Client: My starting design is a 69-residue minibinder against a DUF1508 domain-containing protein from Burkholderiaceae.

Target: MIRRDFFFIELLIEKLDAGLYEWRAEPRGGGAVLVQGNGESIEDCIRGARSILGASDGVELRYDSYCAGTFTGTEINENPALYATKAGDLARYFKAVEASLD

Starting binder: MSEKETVKEFNRLVEEAITGDADKIIQELLALILEAAKSNREFGKELAKELEKAVEIVFRKSYAIKMAQ

Co-folded model of the target and the binder:
Amino acid sequence: MIRRDFFFIELLIEKLDAGLYEWRAEPRGGGAVLVQGNGESIEDCIRGARSILGASDGVELRYDSYCAGTFTGTEINENPALYATKAGDLARYFKAVEASLD
Amino acid sequence: MSEKETVKEFNRLVEEAITGDADKIIQELLALILEAAKSNREFGKELAKELEKAVEIVFRKSYAIKMAQ
């Protein structure tokens, strides 16, 4: 059976400056920004996105352009700090390797 | 390890990550890239770019398998 009620989003978080982060939620596959905001950390951004995360069937989490994973919105909302750490760590690992190669 | 052998191992680990512990395997892939870069830095850079593309696909496939159960 084909279901048309799957709502899959990308949650994109970018660090703009120390203590200043921007986030936006977009439908996967493109389209207009659904909702956006600012936060003081990755975790604060995830908490700010709580409502759209709870409404989604799936979420691709991105931080500073690096894909941190694909999760349910519910599991992210159950532990925002964990997923903020995952996103930050993955970006840090990639950046460290890329810097080592330059 | 030759560049051909490194690509073969890279592809094997990417496939394993789909059903395994993706976070752990991605770290193994990054270590493989650093090792390859010791003898050919541009090859290591190429693998790093390929890993960035592959990670998105790995996570999406892993999620799809989880949801199908």

How does it sit?

Consultant: The structures and binding effects here are all inferred by computation, not observed. Binder helix 2 lays Q27, L30 and L34 along a helical stretch of the target bearing Y93, F94 and V97. Binder helix 3 runs from target L101, past F94 and E98, onto the target's strands, where binder F59 and Y63 rest. Binder D23, E56, R60 and K66 form salt bridges with target K86, R62, E60 and E75, respectively.

Client: The first step is Y63F. What does that swap do?

Consultant: Binder Y63 lies against target F8, T70 and F71 and hydrogen-bonds to the backbone of D57. With phenylalanine, predicted binding is improved, making this the current lead. The hydrogen bond goes, but the ring adds target F6 and T72, so this aromatic patch seems not to need the hydroxyl.

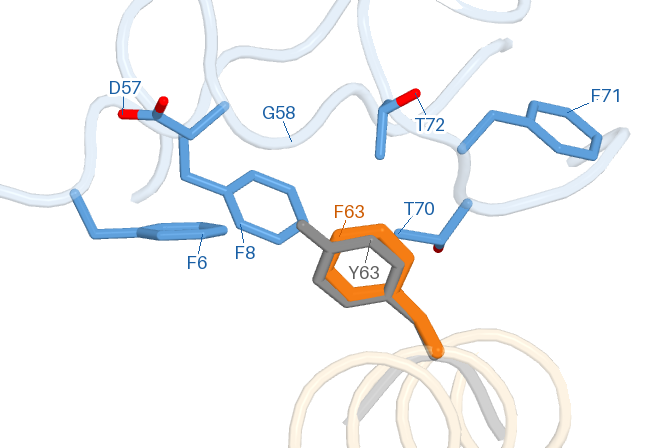
Y63F near target F6, F8, D57 and F71, with the old side chain gray, the new one orange and target residues blue. Throughout, dashed lines are the polar contacts of just the one model drawn; the text counts only contacts that most of the models share.

Client: What about L34Q, where the helix 2 leucine touches target V97?

Consultant: Predicted binding is unchanged, so leucine stays. Glutamine still meets V97 and hydrogen-bonds to target S100, perhaps just repaying the cost of a more polar side chain.

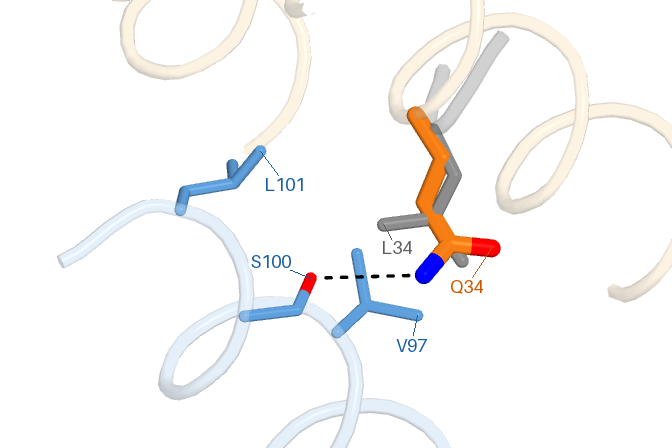
L34Q beside target V97, S100 and L101.

Client: And R60P, in helix 3?

Consultant: Binder R60 pairs with target E60 while lying against the similarly charged R28. Predicted binding is sharply reduced, and the swap is dropped. Proline keeps only the R28 contact. Having no backbone amide hydrogen, it probably distorts the helix; binder V55 also shifts from target F94 to C67.

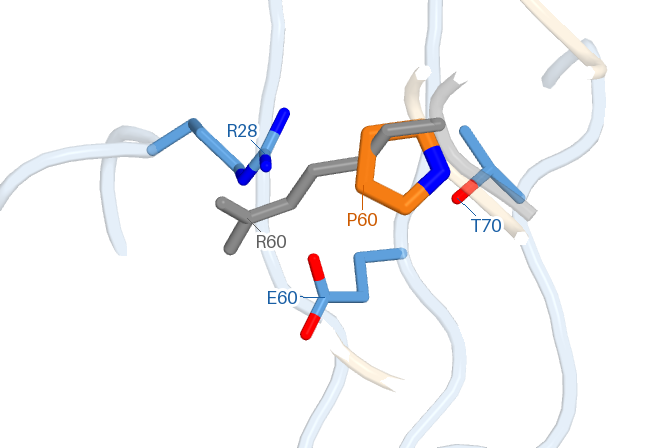
R60P with target R28, E60 and T70.

Client: Binder E52 touches target F94 and sits near the negative E98. How does E52K fare?

Consultant: Predicted binding is improved, and K52 joins F63 in the current lead. Lysine rests against target Y66 and F94 and forms a salt bridge with E98, likely turning repulsion into attraction.

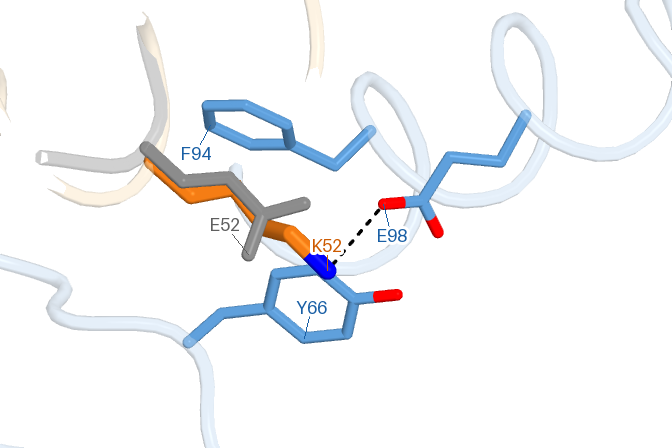
E52K among target Y66, F94 and E98.

Client: What if D23E and R60Y come together?

Consultant: Binder D23 and R60 pair with target K86 and E60, respectively. The double swap leaves predicted binding unchanged and is not kept. Both bridges vanish; E23 approaches the negative target D89, while Y60 lies against target F8 and R28. New packing and relief from the target's positive R28 and R62 may offset the losses.

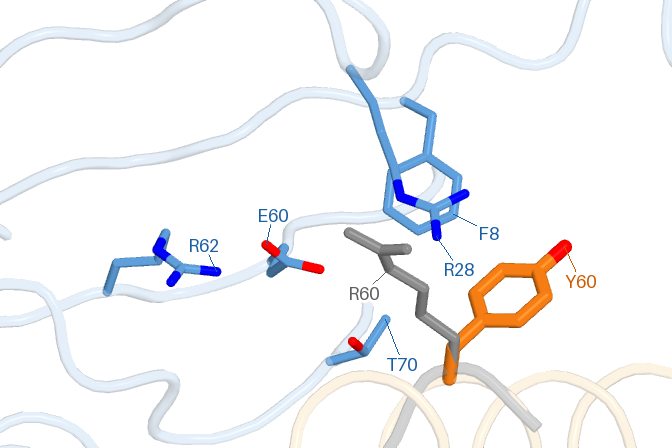
R60Y near target F8, R28, E60 and R62.

Client: M67I replaces a methionine resting on target T72. Does it matter?

Consultant: Predicted binding is unchanged, and methionine remains. Isoleucine meets target F6 instead, apparently an even trade at the end of helix 3.

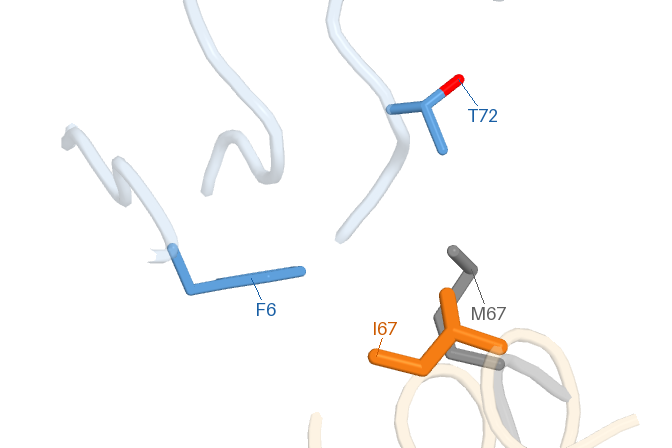
M67I with target F6 and T72.

Client: Suppose L34Q is tried again at the contact with target V97, now with binder K52 present.

Consultant: Again predicted binding is unchanged, and L34 stays. Glutamine holds V97 and makes the same hydrogen bond to target S100, which may be worth little more than bonding to water.

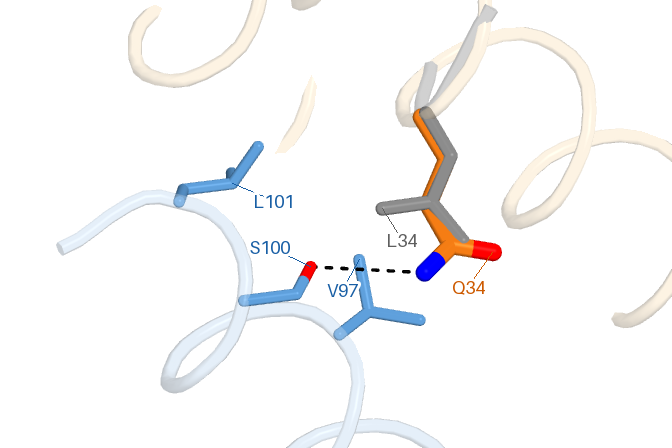
L34Q alongside target V97 and S100.

Client: And I26L, in helix 2?

Consultant: Binder I26 only grazes target L90 and F94. With leucine, predicted binding is greatly reduced, so isoleucine is retained. Leucine settles against L90, while binder F63 loses target F6 and G58. The different branching may shift how the helices sit, though the local contacts hardly explain so large an effect.

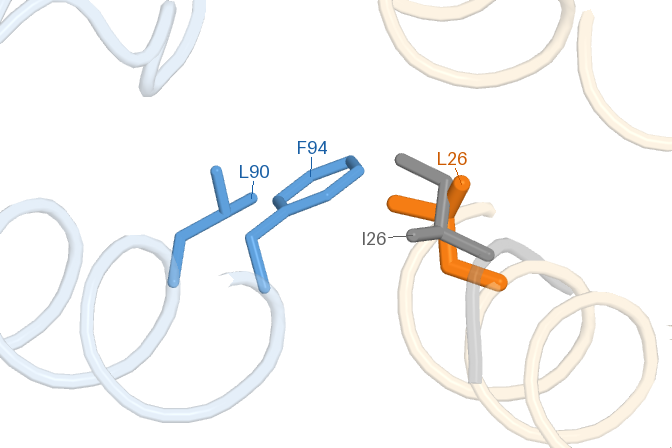
I26L next to target L90 and F94.

Client: What does R41K do?

Consultant: In the current lead, binder R41 touches target D102 and hydrogen-bonds to the backbone of L101 and D102. Predicted binding comes out unchanged, and arginine stays. Lysine simply leans on L101, suggesting that those bonds at the target's tail add little.

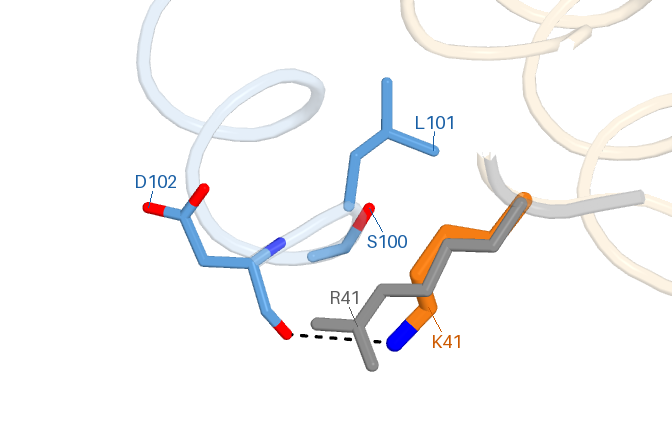
R41K by target S100, L101 and D102.

Client: K52A removes the lysine touching target Y66, F94 and E98. What follows?

Consultant: Predicted binding is reduced, so K52 is kept. Alanine makes no lasting contact with the target. Merely avoiding a negative charge seems insufficient: the long, positive side chain probably contributes in itself.

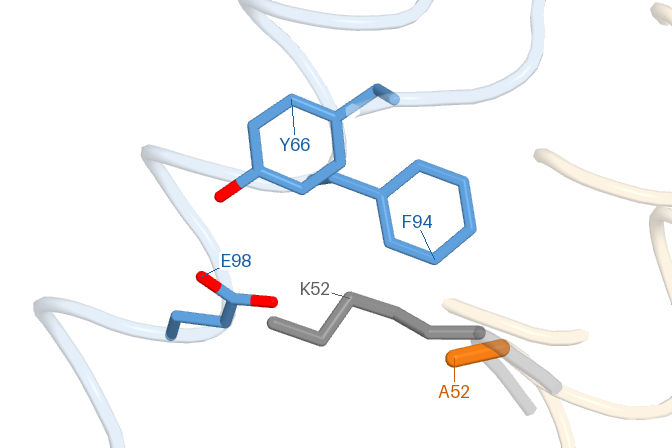
K52A facing target Y66, F94 and E98.

Client: How about R60Y alone, replacing the arginine paired with target E60?

Consultant: That leaves predicted binding unchanged, and the current lead stands. Tyrosine lies against target F8 and R28. The salt bridge thus looks replaceable, which supports backbone distortion as the trouble with proline.

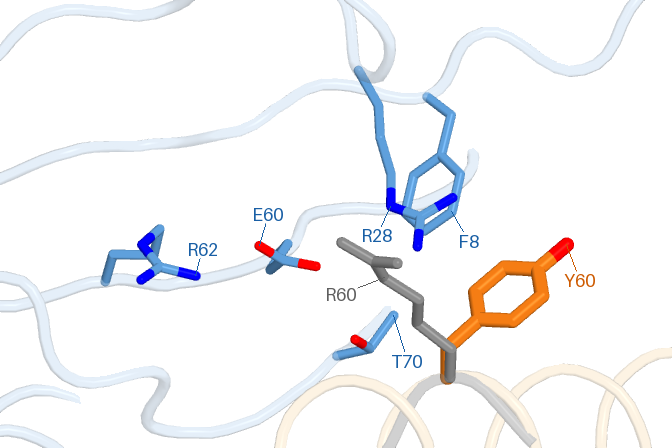
R60Y beside target F8, R28 and E60.

Client: And L34D with R41M, at the contacts with target V97 and with L101 and D102?

Consultant: Together they give reduced predicted binding, and neither is adopted. D34 touches V97 and hydrogen-bonds to target S100; M41 meets L101 without arginine's backbone bonds. Placing a charge beside the nonpolar V97 may be costly, but neither swap is tested alone.

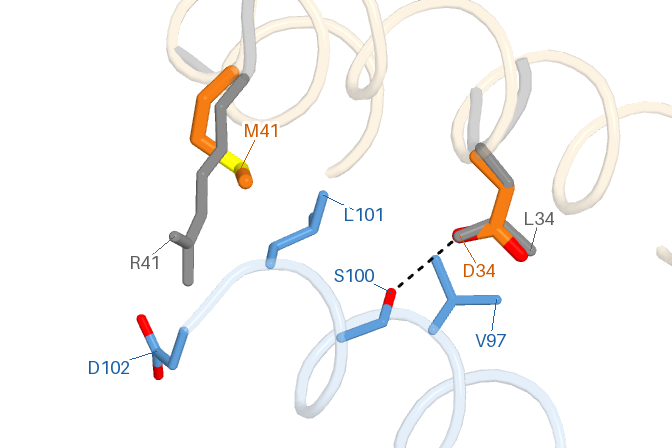
L34D and R41M with target V97, S100, L101 and D102.

Client: Binder F59 covers target C67, A68 and G69. What happens with F59Q?

Consultant: Predicted binding is reduced by a wide margin, so F59 stays. Glutamine reaches only G69, and binder F63 loses target F6. These small strand residues likely offer a flat surface that suits a broad nonpolar ring.

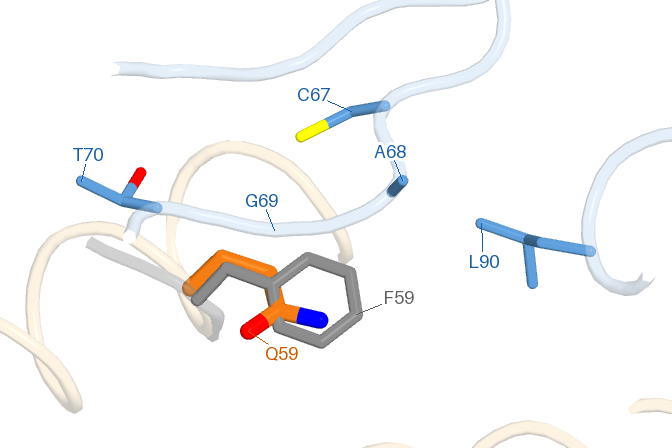
F59Q over target C67, A68 and G69.

Client: What about A48V together with R60Y?

Consultant: Binder A48, in helix 3, just brushes target L101, and R60 pairs with target E60. Predicted binding is improved, and both swaps enter the current lead. V48 presses against target E98, and Y60 against F8 and R28. Since R60Y alone makes no difference, valine's added bulk probably supplies the gain, though it might depend on the tyrosine.

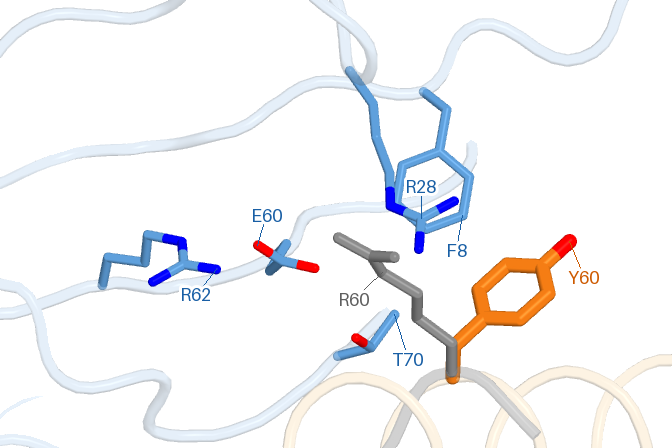
R60Y amid target F8, R28, E60 and R62.

Client: Does K52R alter things at target Y66, F94 and E98, which the lysine contacts?

Consultant: Predicted binding is unchanged, so lysine remains. Arginine keeps those contacts and adds hydrogen bonds to target S65. Length and positive charge seem to be what count, and both residues have them.

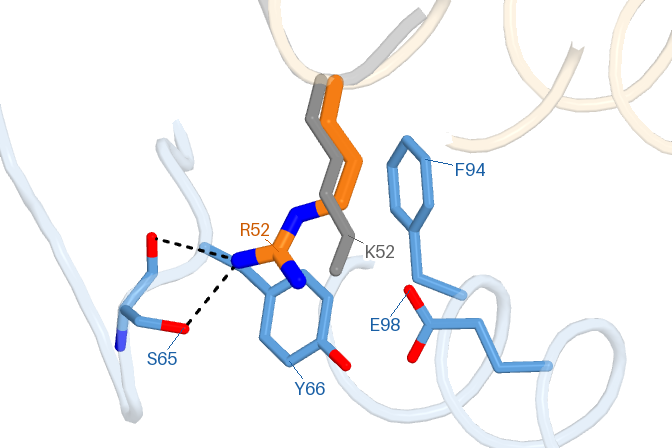
K52R near target S65, Y66, F94 and E98.

Client: And F59V plus M67Y?

Consultant: Binder F59 spans target C67, A68, G69 and L90, while M67 scarcely reaches T72. Predicted binding is greatly reduced, and the pair is discarded. V59 holds only G69; Y67 meets target F6, which binder F63 loses. The resemblance to F59Q points to the missing ring, although M67Y may share the blame.

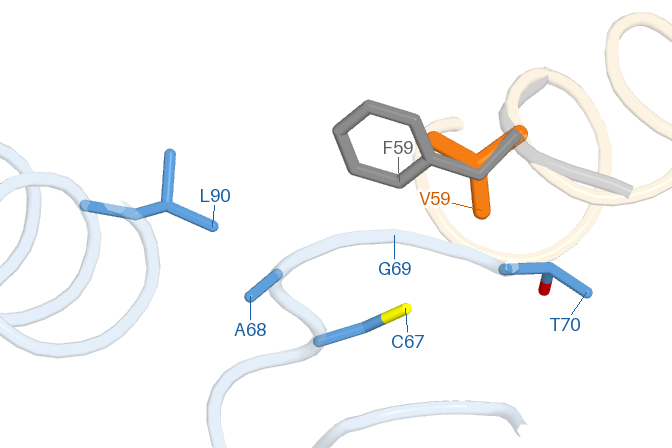
F59V with target C67, A68, G69 and L90.

Client: Binder F63 now touches target F6, G58, T70, F71 and T72. What does reverting with F63Y do?

Consultant: Here predicted binding is unchanged, and F63 is retained. Tyrosine contacts target F8, T70 and F71 and regains its bond to the D57 backbone. Phenylalanine's earlier advantage may therefore depend on the rest of the binder.

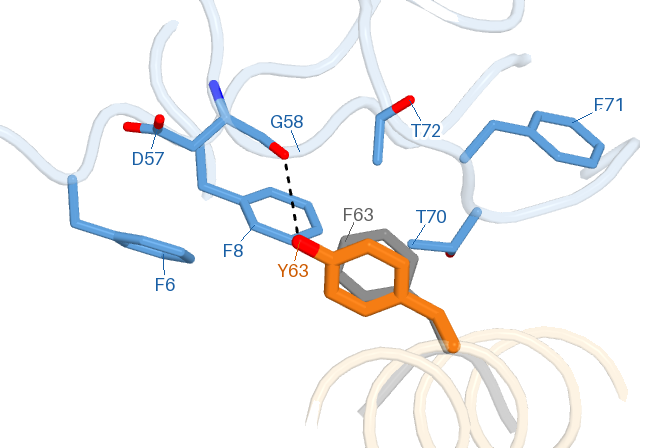
F63Y among target F6, F8, D57, T70 and F71.

Client: How does V48K fare, given that the valine rests on target E98?

Consultant: Predicted binding is reduced, so valine stays. K48 forms a salt bridge with E98, but binder I26 and K52 both lose target F94. A second lysine here may disturb packing worth more than the new bridge.

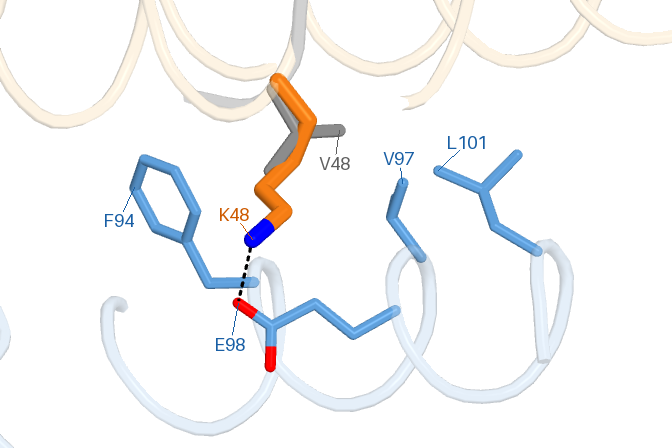
V48K beside target F94, E98 and L101.

Client: And L30G, where the leucine nestles among target Y93, F94 and V97?

Consultant: With glycine, predicted binding is reduced, and L30 is kept. G30 only skims Y93, and binder I26 slides from F94 to Y93. Glycine probably leaves a hydrophobic gap and may loosen helix 2.

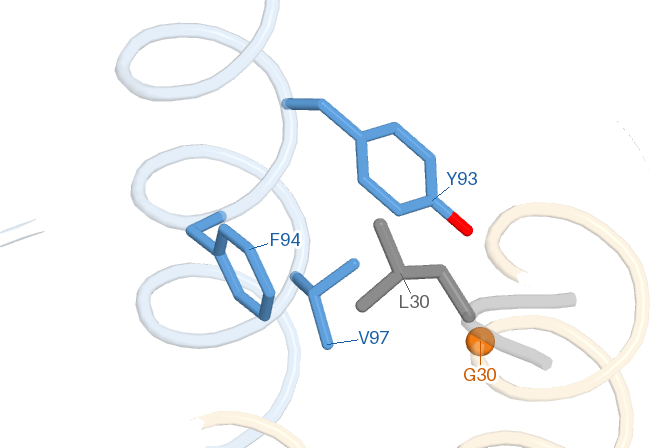
L30G facing target Y93, F94 and V97.

Client: Which design is best overall?

Consultant: The one carrying A48V, E52K, R60Y and Y63F. Its predicted binding is greatly improved over the start, and its interface is modelled with confidence.

Final binder: MSEKETVKEFNRLVEEAITGDADKIIQELLALILEAAKSNREFGKELVKELKKAVEIVFYKSFAIKMAQ

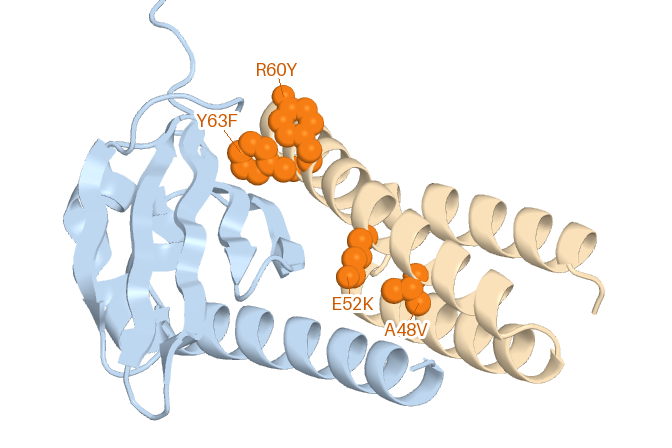
The whole final complex, with the target pale blue, the binder pale orange and side chains that differ from the start as orange spheres.

Client: So what does this target want from a binder?

Consultant: The predictions favor aromatic rings on its strands: phenylalanine at binder position 59, over target C67 to G69, and phenylalanine or possibly tyrosine at 63. Around target Y93, F94 and V97, they favor the binder's nonpolar I26 and L30. Beside target E98, they favor a compact valine at binder 48 and a long, positive lysine or arginine at 52. Binder positions 34, 41, 60 and 67 tolerate some variety, and extra hydrogen bonds bring no evident gain.

They weigh against proline at binder 60, leucine at 26, lysine at 48, an acidic or tiny residue at 52, and stripping the nonpolar bulk from 30 or 59.